Student: The target is an EF-hand domain-containing protein from Lophotrochozoa, possibly just one domain of it: MTRQQVEELREAFELFDKDGDGSITSEELLTVMTSLRQQATEAEIKDMIQQVDIDGKGQVSFEDFVELMMCLRTQQSVNDEMRSAFQIFDQDGDGFIDAMDIGRTMADLGEKLTAGDVEQMIHEADADGDGKINFEQFIRMMYAK

The starting design is a 78-residue minibinder: SPMLRRIAEEAREKAMELIRRVARGRSAEEAYREYARFVRGFVRRGELSYWHAGVFRKPAQDNLRFAGLLAEEAERLR

This is the structural model for those sequences.
């Protein structure tokens, strides 16, 4: 999610918050959340909105909106497809994961792996021993455990 | 794998807890460090590979950063 998308969320919320009190109706919230091109269905969004509108008053704060958006994104397994998981490591998109990709990816995530750690990861997936991991090898390794 | 499924559910719940804290003003960077420690615990116990840990941590890092940006915009609406 980019800063531009965050600004769009704020602007959309502001359009419906006519009195500037930081709340909108649940119907207005449905419109905003549906317009944000979520992968969730309108029915799923309605269910989530109903969970926050306990009293049925139809009023939702921006804090509630933020919490709902983050719940939706966290509960969305955008896909269970291994292609998205592979792309986490294949940062240059060349179709292979090598030691440099592993080290860089894990460092970006806050892990300093030793050379031994990286070698172990490669050995877990590299059945043909060429030091590179293609998508099929990645899938096989991910499902092996 | 039943163990992997259980770990994934625990990791999802932890991410949700931390996202709520960030939405209410906690540091996204501190929240991600806590999430990273949580996942690292499974790796240290041999319950999760570094491959799976990376797959869990990247979306959580992105979502926590996004929650932080949303919290900043919420402050501007007040």
């Amino acid at each position: 999610m980019t800063r531009q998308q965050v600004e769009e969320l704020r602007e959309a919320f502001e359009l419906f918050d006519k009195d500037g009190d930081g709340s909108i109706t649940s119907e207005e919230l449905l419109t905003v959340m549906t317009s944000l091109r979520q992968q969730a269905t309108e029915a799923e969004i309605k269910d989530m909105i109903q969970q926050v509108d306990i009293d049925g008053k139809g009023q939702v704060s921006f804090e509630d909106f933020v919490e709902l958006m983050m719940c939706l994104r966290t509960q969305q397994s955008v896909n269970d497809e291994m292609r998205s998981a592979f792309q986490i490591f294949d940062q240059d998109g060349d179709g292979f994961i090598d030691a440099m990709d592993i080290g860089r990816t894990m460092a970006d995530l806050g892990e300093k792996l030793t050379a031994g750690d990286v070698e172990q990861m490669i050995h877990e997936a590299d059945a043909d021993g060429d030091g590179k991991i293609n998508f099929e090898q990645f899938i096989r390794m991910m499902y092996a455990k | 794998s039943p163990m992997l499924r259980r770990i994934a559910e625990e990791a999802r719940e932890k991410a949700m807890e931390l996202i709520r804290r960030v939405a209410r003003g906690r540091s996204a960077e501190e929240a991600y460090r806590e999430y990273a420690r949580f996942v690292r615990g499974f790796v240290r116990r041999g319950e999760l590979s570094y491959w799976h840990a990376g797959v869990f941590r990247k979306p959580a890092q992105d979502n926590l950063r996004f929650a932080g940006l949303l919290a900043e915009e919420a402050e501007r609406l007040r």

Where do they meet?

Tutor: Mostly along the binder's third helix. Its Trp51 sits in a hydrophobic pocket that includes target Phe89, Ile102, Met121 and Phe138, while its Phe66 and Leu70 cover target Val6, Leu9 and Met70. The first two helices add contacts along the edges. All structures and outcomes here are computed predictions for the interface, not measurements.

Student: Taking that design as the baseline, what do Ser1Asp, Ile19Met and Glu73Arg do?

Tutor: Predicted binding is reduced. Binder Glu73 forms a salt bridge with target Arg10, whereas arginine brings a like charge and finds no stable partner. Met19 loses the isoleucine's packing on target Met70, and Asp1 rests against target Lys145. Either loss could contribute.

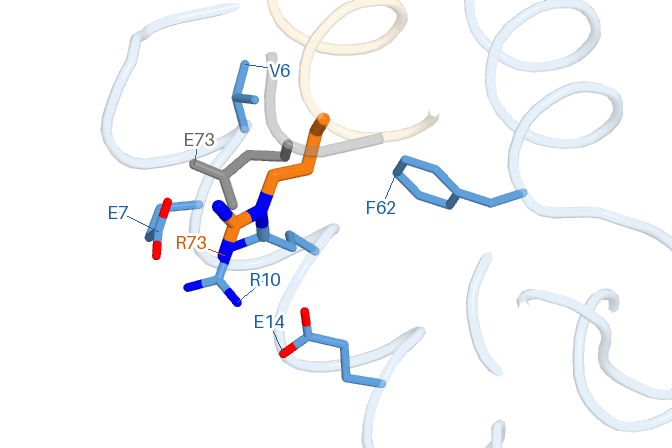
Glu73Arg near target Val6 and Arg10, with the old side chain gray, the new one orange and target residues blue. The close-ups each come from a single predicted structure, whose polar contacts are dashed; the description keeps to bonds found in a majority of the models.

Student: What about His52Arg and Arg57Leu, both in the third helix?

Tutor: The modelled interface improves, making this variant the baseline. Arg52 keeps the histidine's hydrogen bond to the backbone of target Met142. Leu57 gives up a salt bridge to target Glu111 and a hydrogen bond to target Leu109 but still packs on both, so nonpolar contact may suffice there. Binder Arg24 also gains a salt bridge to target Glu63.

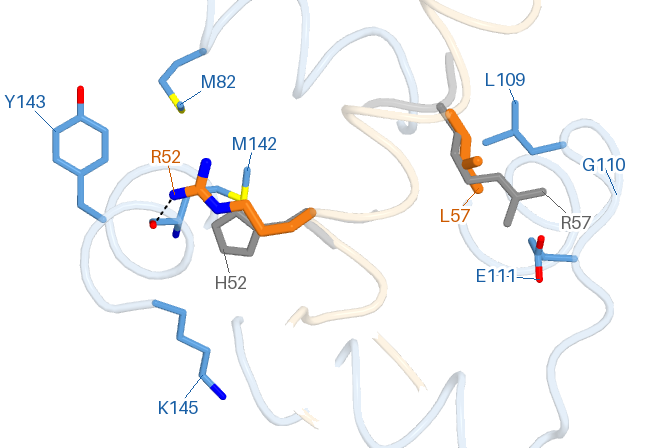
Arg57Leu and His52Arg, with target Leu109, Glu111 and Met142.

Student: And Arg20His, Tyr32Val and Tyr50Asp, one in each helix?

Tutor: Predicted affinity is far lower, and the binder cannot be placed reliably. In the baseline, its Arg20 pairs with target Glu67, Tyr32 hydrogen-bonds to the backbone of target Leu109, and Tyr50 lies on target Leu113, Asp117 and Met121. An aspartate beside Asp117 might be repelled, but the effects cannot be separated.

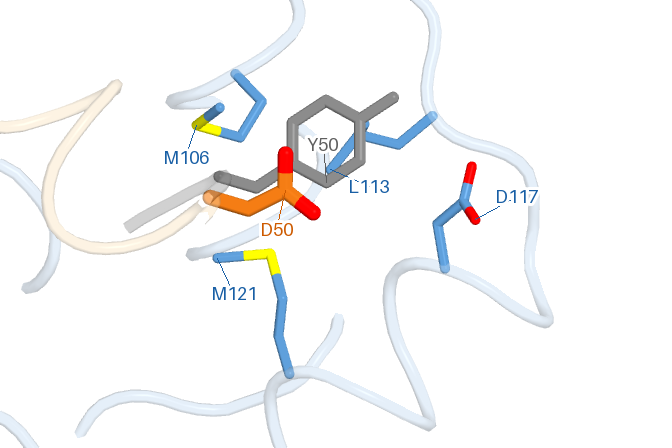
Tyr50Asp, with target Leu113, Asp117 and Met121.

Student: How does Tyr32Trp fare with Gly54Ile?

Tutor: The modelled interface deteriorates sharply, leaving no trustworthy pose. Tryptophan lacks the tyrosine's hydroxyl, and binder Gly54 lies just off target Ile88, Phe89, Met106 and Leu109, where a branched side chain may not fit.

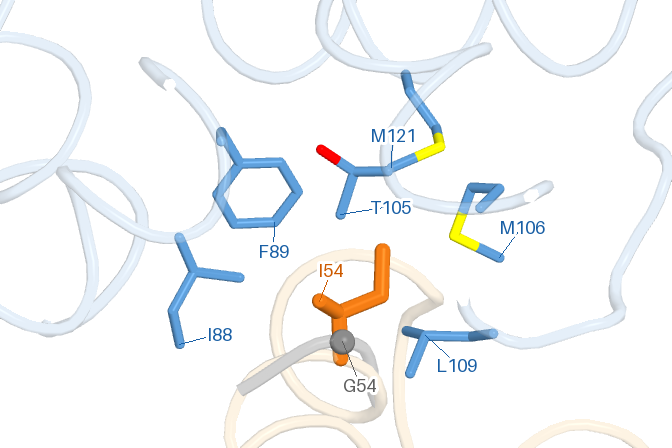
Gly54Ile among target Ile88, Phe89, Met106 and Leu109.

Student: Suppose the substitutions are Tyr32Glu, Leu57Lys and Asp62Glu.

Tutor: Predicted binding is greatly reduced. Lys57 restores the polar links to target Leu109 and Glu111, but Glu32 loses the tyrosine's hold on Leu109. Binder position 62 goes from grazing target Arg73 to no lasting contact. Losing the tyrosine is a plausible cause.

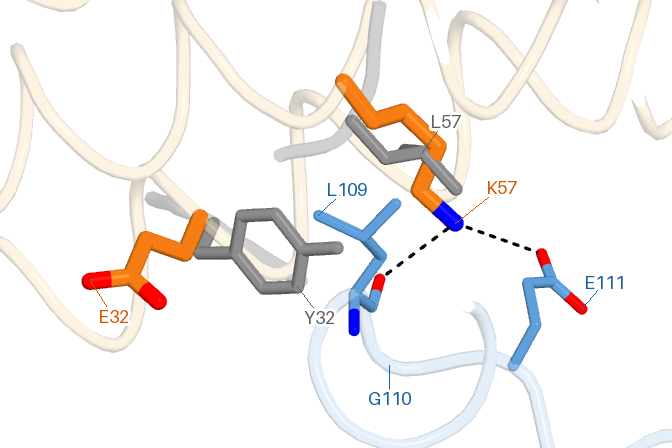
Leu57Lys and Tyr32Glu beside target Leu109 and Glu111.

Student: What happens with Arg52Tyr, Leu57Met and Leu70Tyr?

Tutor: Predicted affinity is essentially unchanged, so the baseline stays. Tyr52 keeps the hydrogen bond to target Met142, and Met57 packs as leucine does. Tyr70 reaches beyond target Val6 and Val66 to Met1, Leu9 and Met70, but binder Phe66 loses Val6, and binder Arg24 loses its bridge to target Glu63. Gains and losses may cancel.

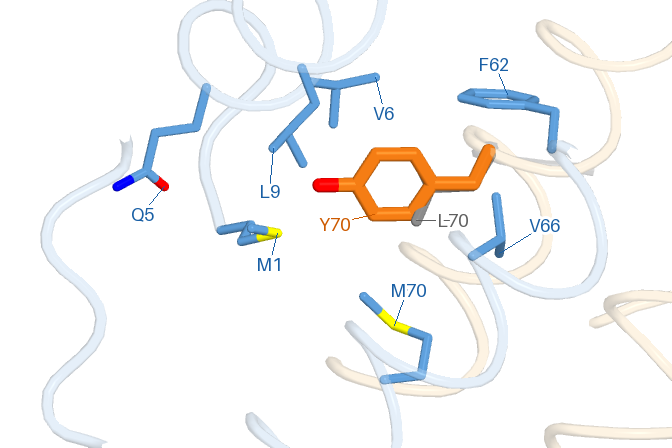
Leu70Tyr, with target Met1, Val6, Leu9, Val66 and Met70.

Student: And Arg52Gln with Lys58Arg?

Tutor: The modelled interface deteriorates severely. Arg58 keeps the lysine's packing on target Ile88 and Leu109 and even adds a salt bridge to target Asp108. Gln52 still touches target Met142 but lacks the backbone hydrogen bond that histidine, arginine and tyrosine make. That bond may matter, though Arg58 cannot be cleared.

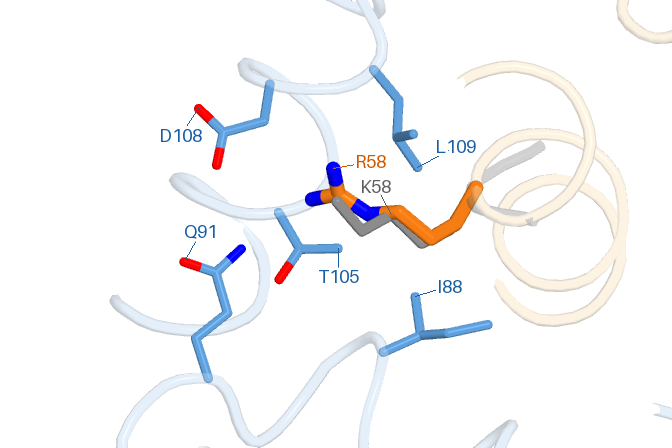
Lys58Arg near target Ile88, Asp108 and Leu109.

Student: What comes of Ile19Leu and Leu57Gln?

Tutor: Predicted binding is reduced drastically, with no dependable pose. Binder Ile19 packs on target Met70, and binder Leu57 on target Leu109 and Glu111. One substitution alters shape and the other adds polarity, but those contacts don't explain so large a drop.

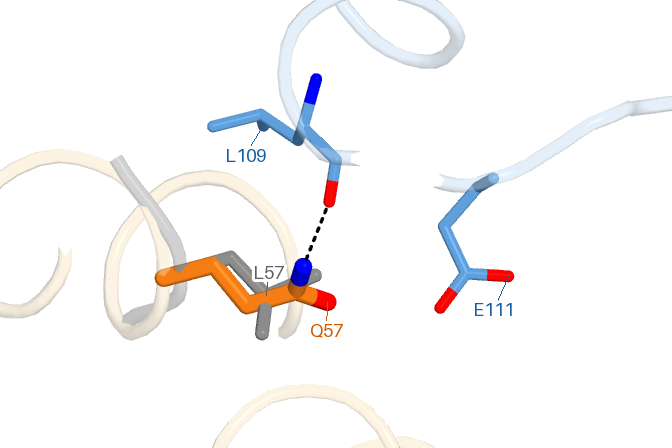
Leu57Gln beside target Leu109 and Glu111.

Student: How about Trp51Glu and Glu73Tyr, toward opposite ends of the third helix?

Tutor: Predicted affinity is much lower, and the binder's position becomes uncertain. Its Trp51 fills the hydrophobic pocket and hydrogen-bonds to the backbone of target Met121. Glutamate would leave space empty and bury a charge, which is probably costly. Tyr73 also removes the charge that pairs with target Arg10.

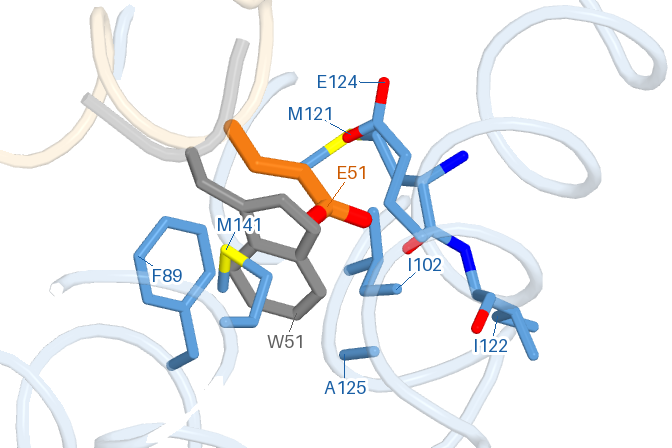
Trp51Glu, with the variant laid onto the earlier design's pose, near target Phe89, Ile102, Met121 and Met141.

Student: What do Val55Ile, Asn63His and Glu73Asn give?

Tutor: The modelled interface deteriorates, and the binder shifts. Ile55 adds target Met142 to the valine's contact with target Ala85. However, His63 loses the asparagine's packing and its hydrogen bond to target Arg73, and Asn73 loses the bridge to target Arg10. Binder Arg24's salt bridges go too. These polar losses may outweigh the added packing.

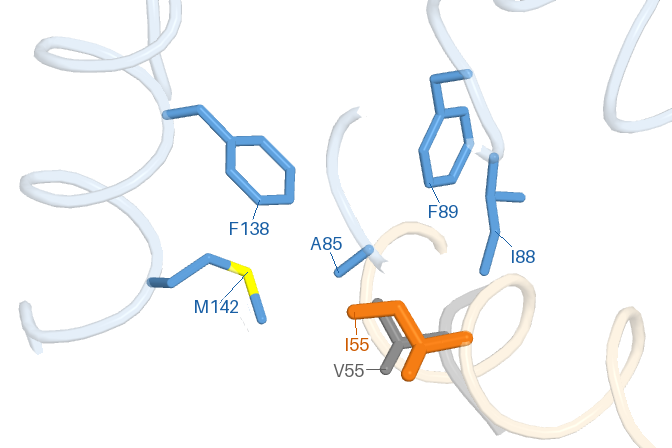
Val55Ile, with target Ala85, Ile88 and Met142.

Student: And Val55Ile with Tyr50Arg and Pro59His instead?

Tutor: Predicted binding is improved, and all three carry forward into the baseline. Arg50 preserves the tyrosine's packing on target Leu113 and Met121 while forming a salt bridge with target Asp117, suiting a patch that is both greasy and acidic. Ile55 now covers target Ala85 and Ile88, and His59 meets target Ser77, where proline only brushed Ile88. Binder Arg24 loses its bridges here too, so they seem dispensable.

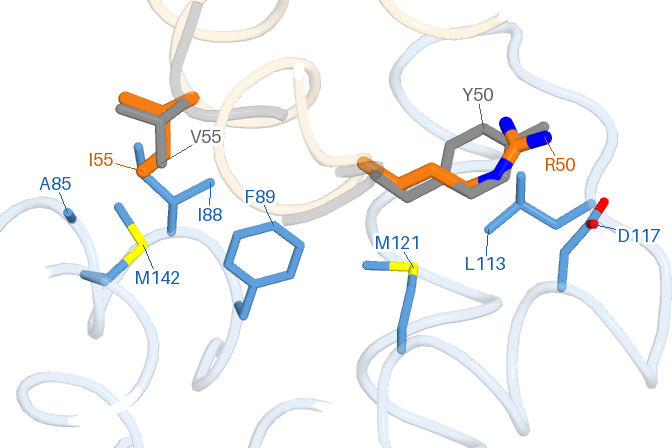
Tyr50Arg and Val55Ile, with target Ala85, Ile88, Leu113, Asp117 and Met121.

Student: What is the effect of Tyr32Leu, Glu73Asp and Ala74Lys?

Tutor: Predicted affinity is lower. Asp73 keeps the bridge to target Arg10, and Lys74 adds one to target Glu63 while staying on target Phe62. Leu32, though, loses the tyrosine's contacts with target Leu109, a likely contributor. Binder Phe66 and Ala67 also lose some packing.

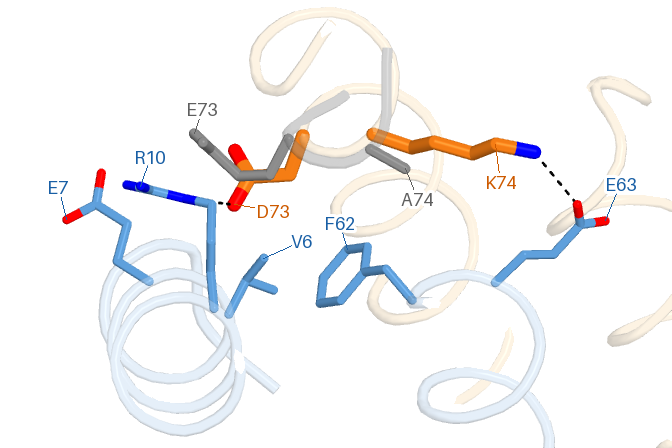
Glu73Asp and Ala74Lys near target Arg10, Phe62 and Glu63.

Student: What about Asp62Ser and Ala67Arg?

Tutor: Predicted binding is about the same, and the baseline stands. Binder Asp62 only skims the target, and serine makes no steady contact. Arg67 loses the alanine's packing on target Met70, the pose moves, and binder Met16 and Ile19 lose their contacts. Why this costs so little is unclear.

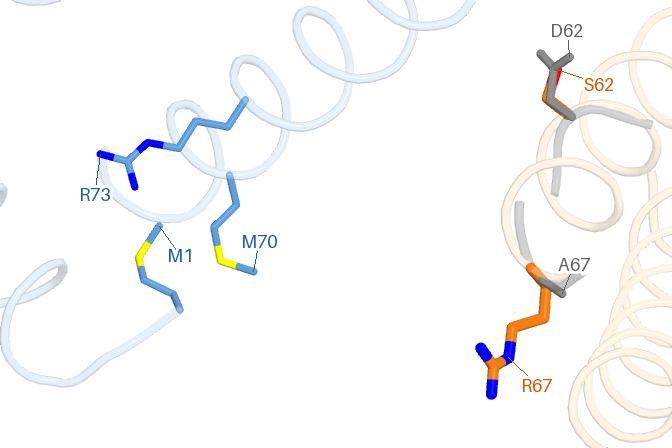
Ala67Arg and Asp62Ser, with target Met1, Met70 and Arg73.

Student: And Arg40Val, His59Gln and Ala74Met?

Tutor: The modelled interface holds roughly level, so none is kept. Val40 still touches target Glu111 without the salt bridge, Gln59 lets go of target Ser77, and Met74 rests on target Phe62 as alanine does. Neither lost contact appears essential.

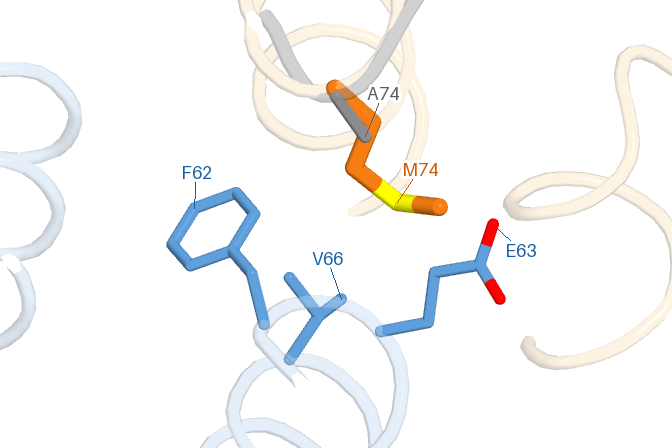
Ala74Met beside target Phe62, Glu63 and Val66.

Student: How do Arg20Glu, Arg40Met and Gly54Ala turn out?

Tutor: Predicted affinity is higher, and this variant becomes the baseline. Ala54 packs on target Phe89 and Met106, which glycine hardly reaches. A methyl group may fill a gap too tight for isoleucine, and alanine also favors helices. Met40 keeps contact with target Glu111 but not the bridge, and Glu20 swaps a bridge to target Glu67 for a like-charge approach. Ala54 is the likeliest source of the gain, though it is not isolated.

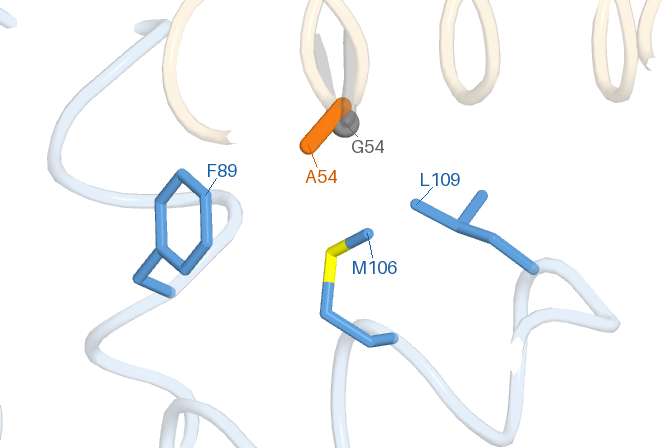
Gly54Ala, with target Phe89, Met106 and Leu109.

Student: What follows from Arg50Val, Asn63Leu and Arg76Trp?

Tutor: The modelled interface deteriorates, with a shift in pose. Val50 touches target Met106 and Met121 but loses Leu113 and the bridge to Asp117. Leu63 stays on target Met70 but cannot hydrogen-bond to target Arg73. Trp76 removes a like charge near target Arg10 without finding a partner. The lost polar links may be responsible.

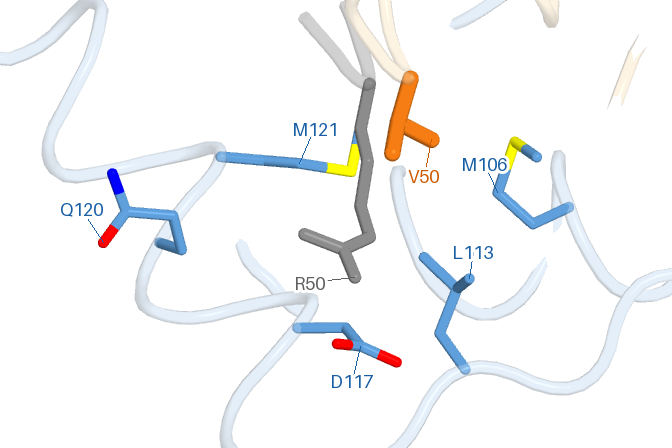
Arg50Val near target Met106, Leu113, Asp117 and Met121.

Student: And Glu20Lys, Tyr32Leu and Arg76Tyr?

Tutor: Predicted binding is strongly reduced. Lys20 restores a bridge to target Glu67, and Tyr76, only grazing target Arg10 and Glu14, removes the like charge near Arg10. Both look helpful, so suspicion falls on Leu32, which again loses target Leu109.

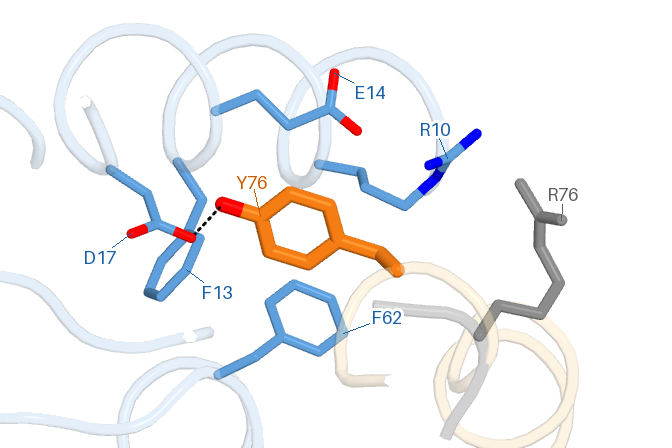
Arg76Tyr, with target Arg10 and Glu14.

Student: Which design is best overall?

Tutor: The one carrying Arg20Glu, Arg40Met, Tyr50Arg, His52Arg, Gly54Ala, Val55Ile, Arg57Leu and Pro59His. Its interface is confidently modelled, and its predicted binding is greatly improved over the start. Its sequence is SPMLRRIAEEAREKAMELIERVARGRSAEEAYREYARFVMGFVRRGELSRWRAAIFLKHAQDNLRFAGLLAEEAERLR

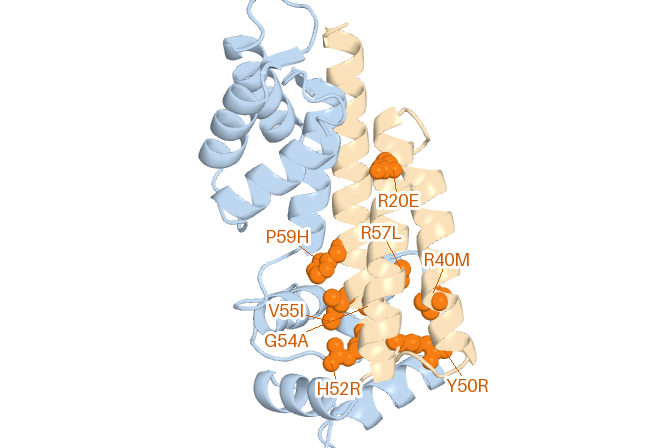
The whole final complex, with the target pale blue, the binder pale orange and side chains that differ from the start as orange spheres.

Student: So what does this target want from a binder?

Tutor: The predictions favor a helix spanning both hydrophobic patches. At one, binder Trp51 fills the pocket, supported by small Ala54 and nonpolar Ile55 and Leu57. At the other, binder Phe66 and Leu70 cover the surface around target Val6 and Leu9.

Around these, they favor binder Tyr32 against target Leu109, Arg50 beside target Asp117, a residue at 52 that hydrogen-bonds to target Met142, Asn63 facing target Arg73, and Glu73 facing target Arg10. Every variant replacing Tyr32 has lower predicted affinity, though each carries other substitutions too.

They disfavor charge in the tryptophan pocket, bulk at binder position 54 and an acid at 50. Salt bridges from binder positions 20, 24, 40 and 57 appear optional, and adding a bridge does not reliably make up for lost packing or a lost backbone hydrogen bond.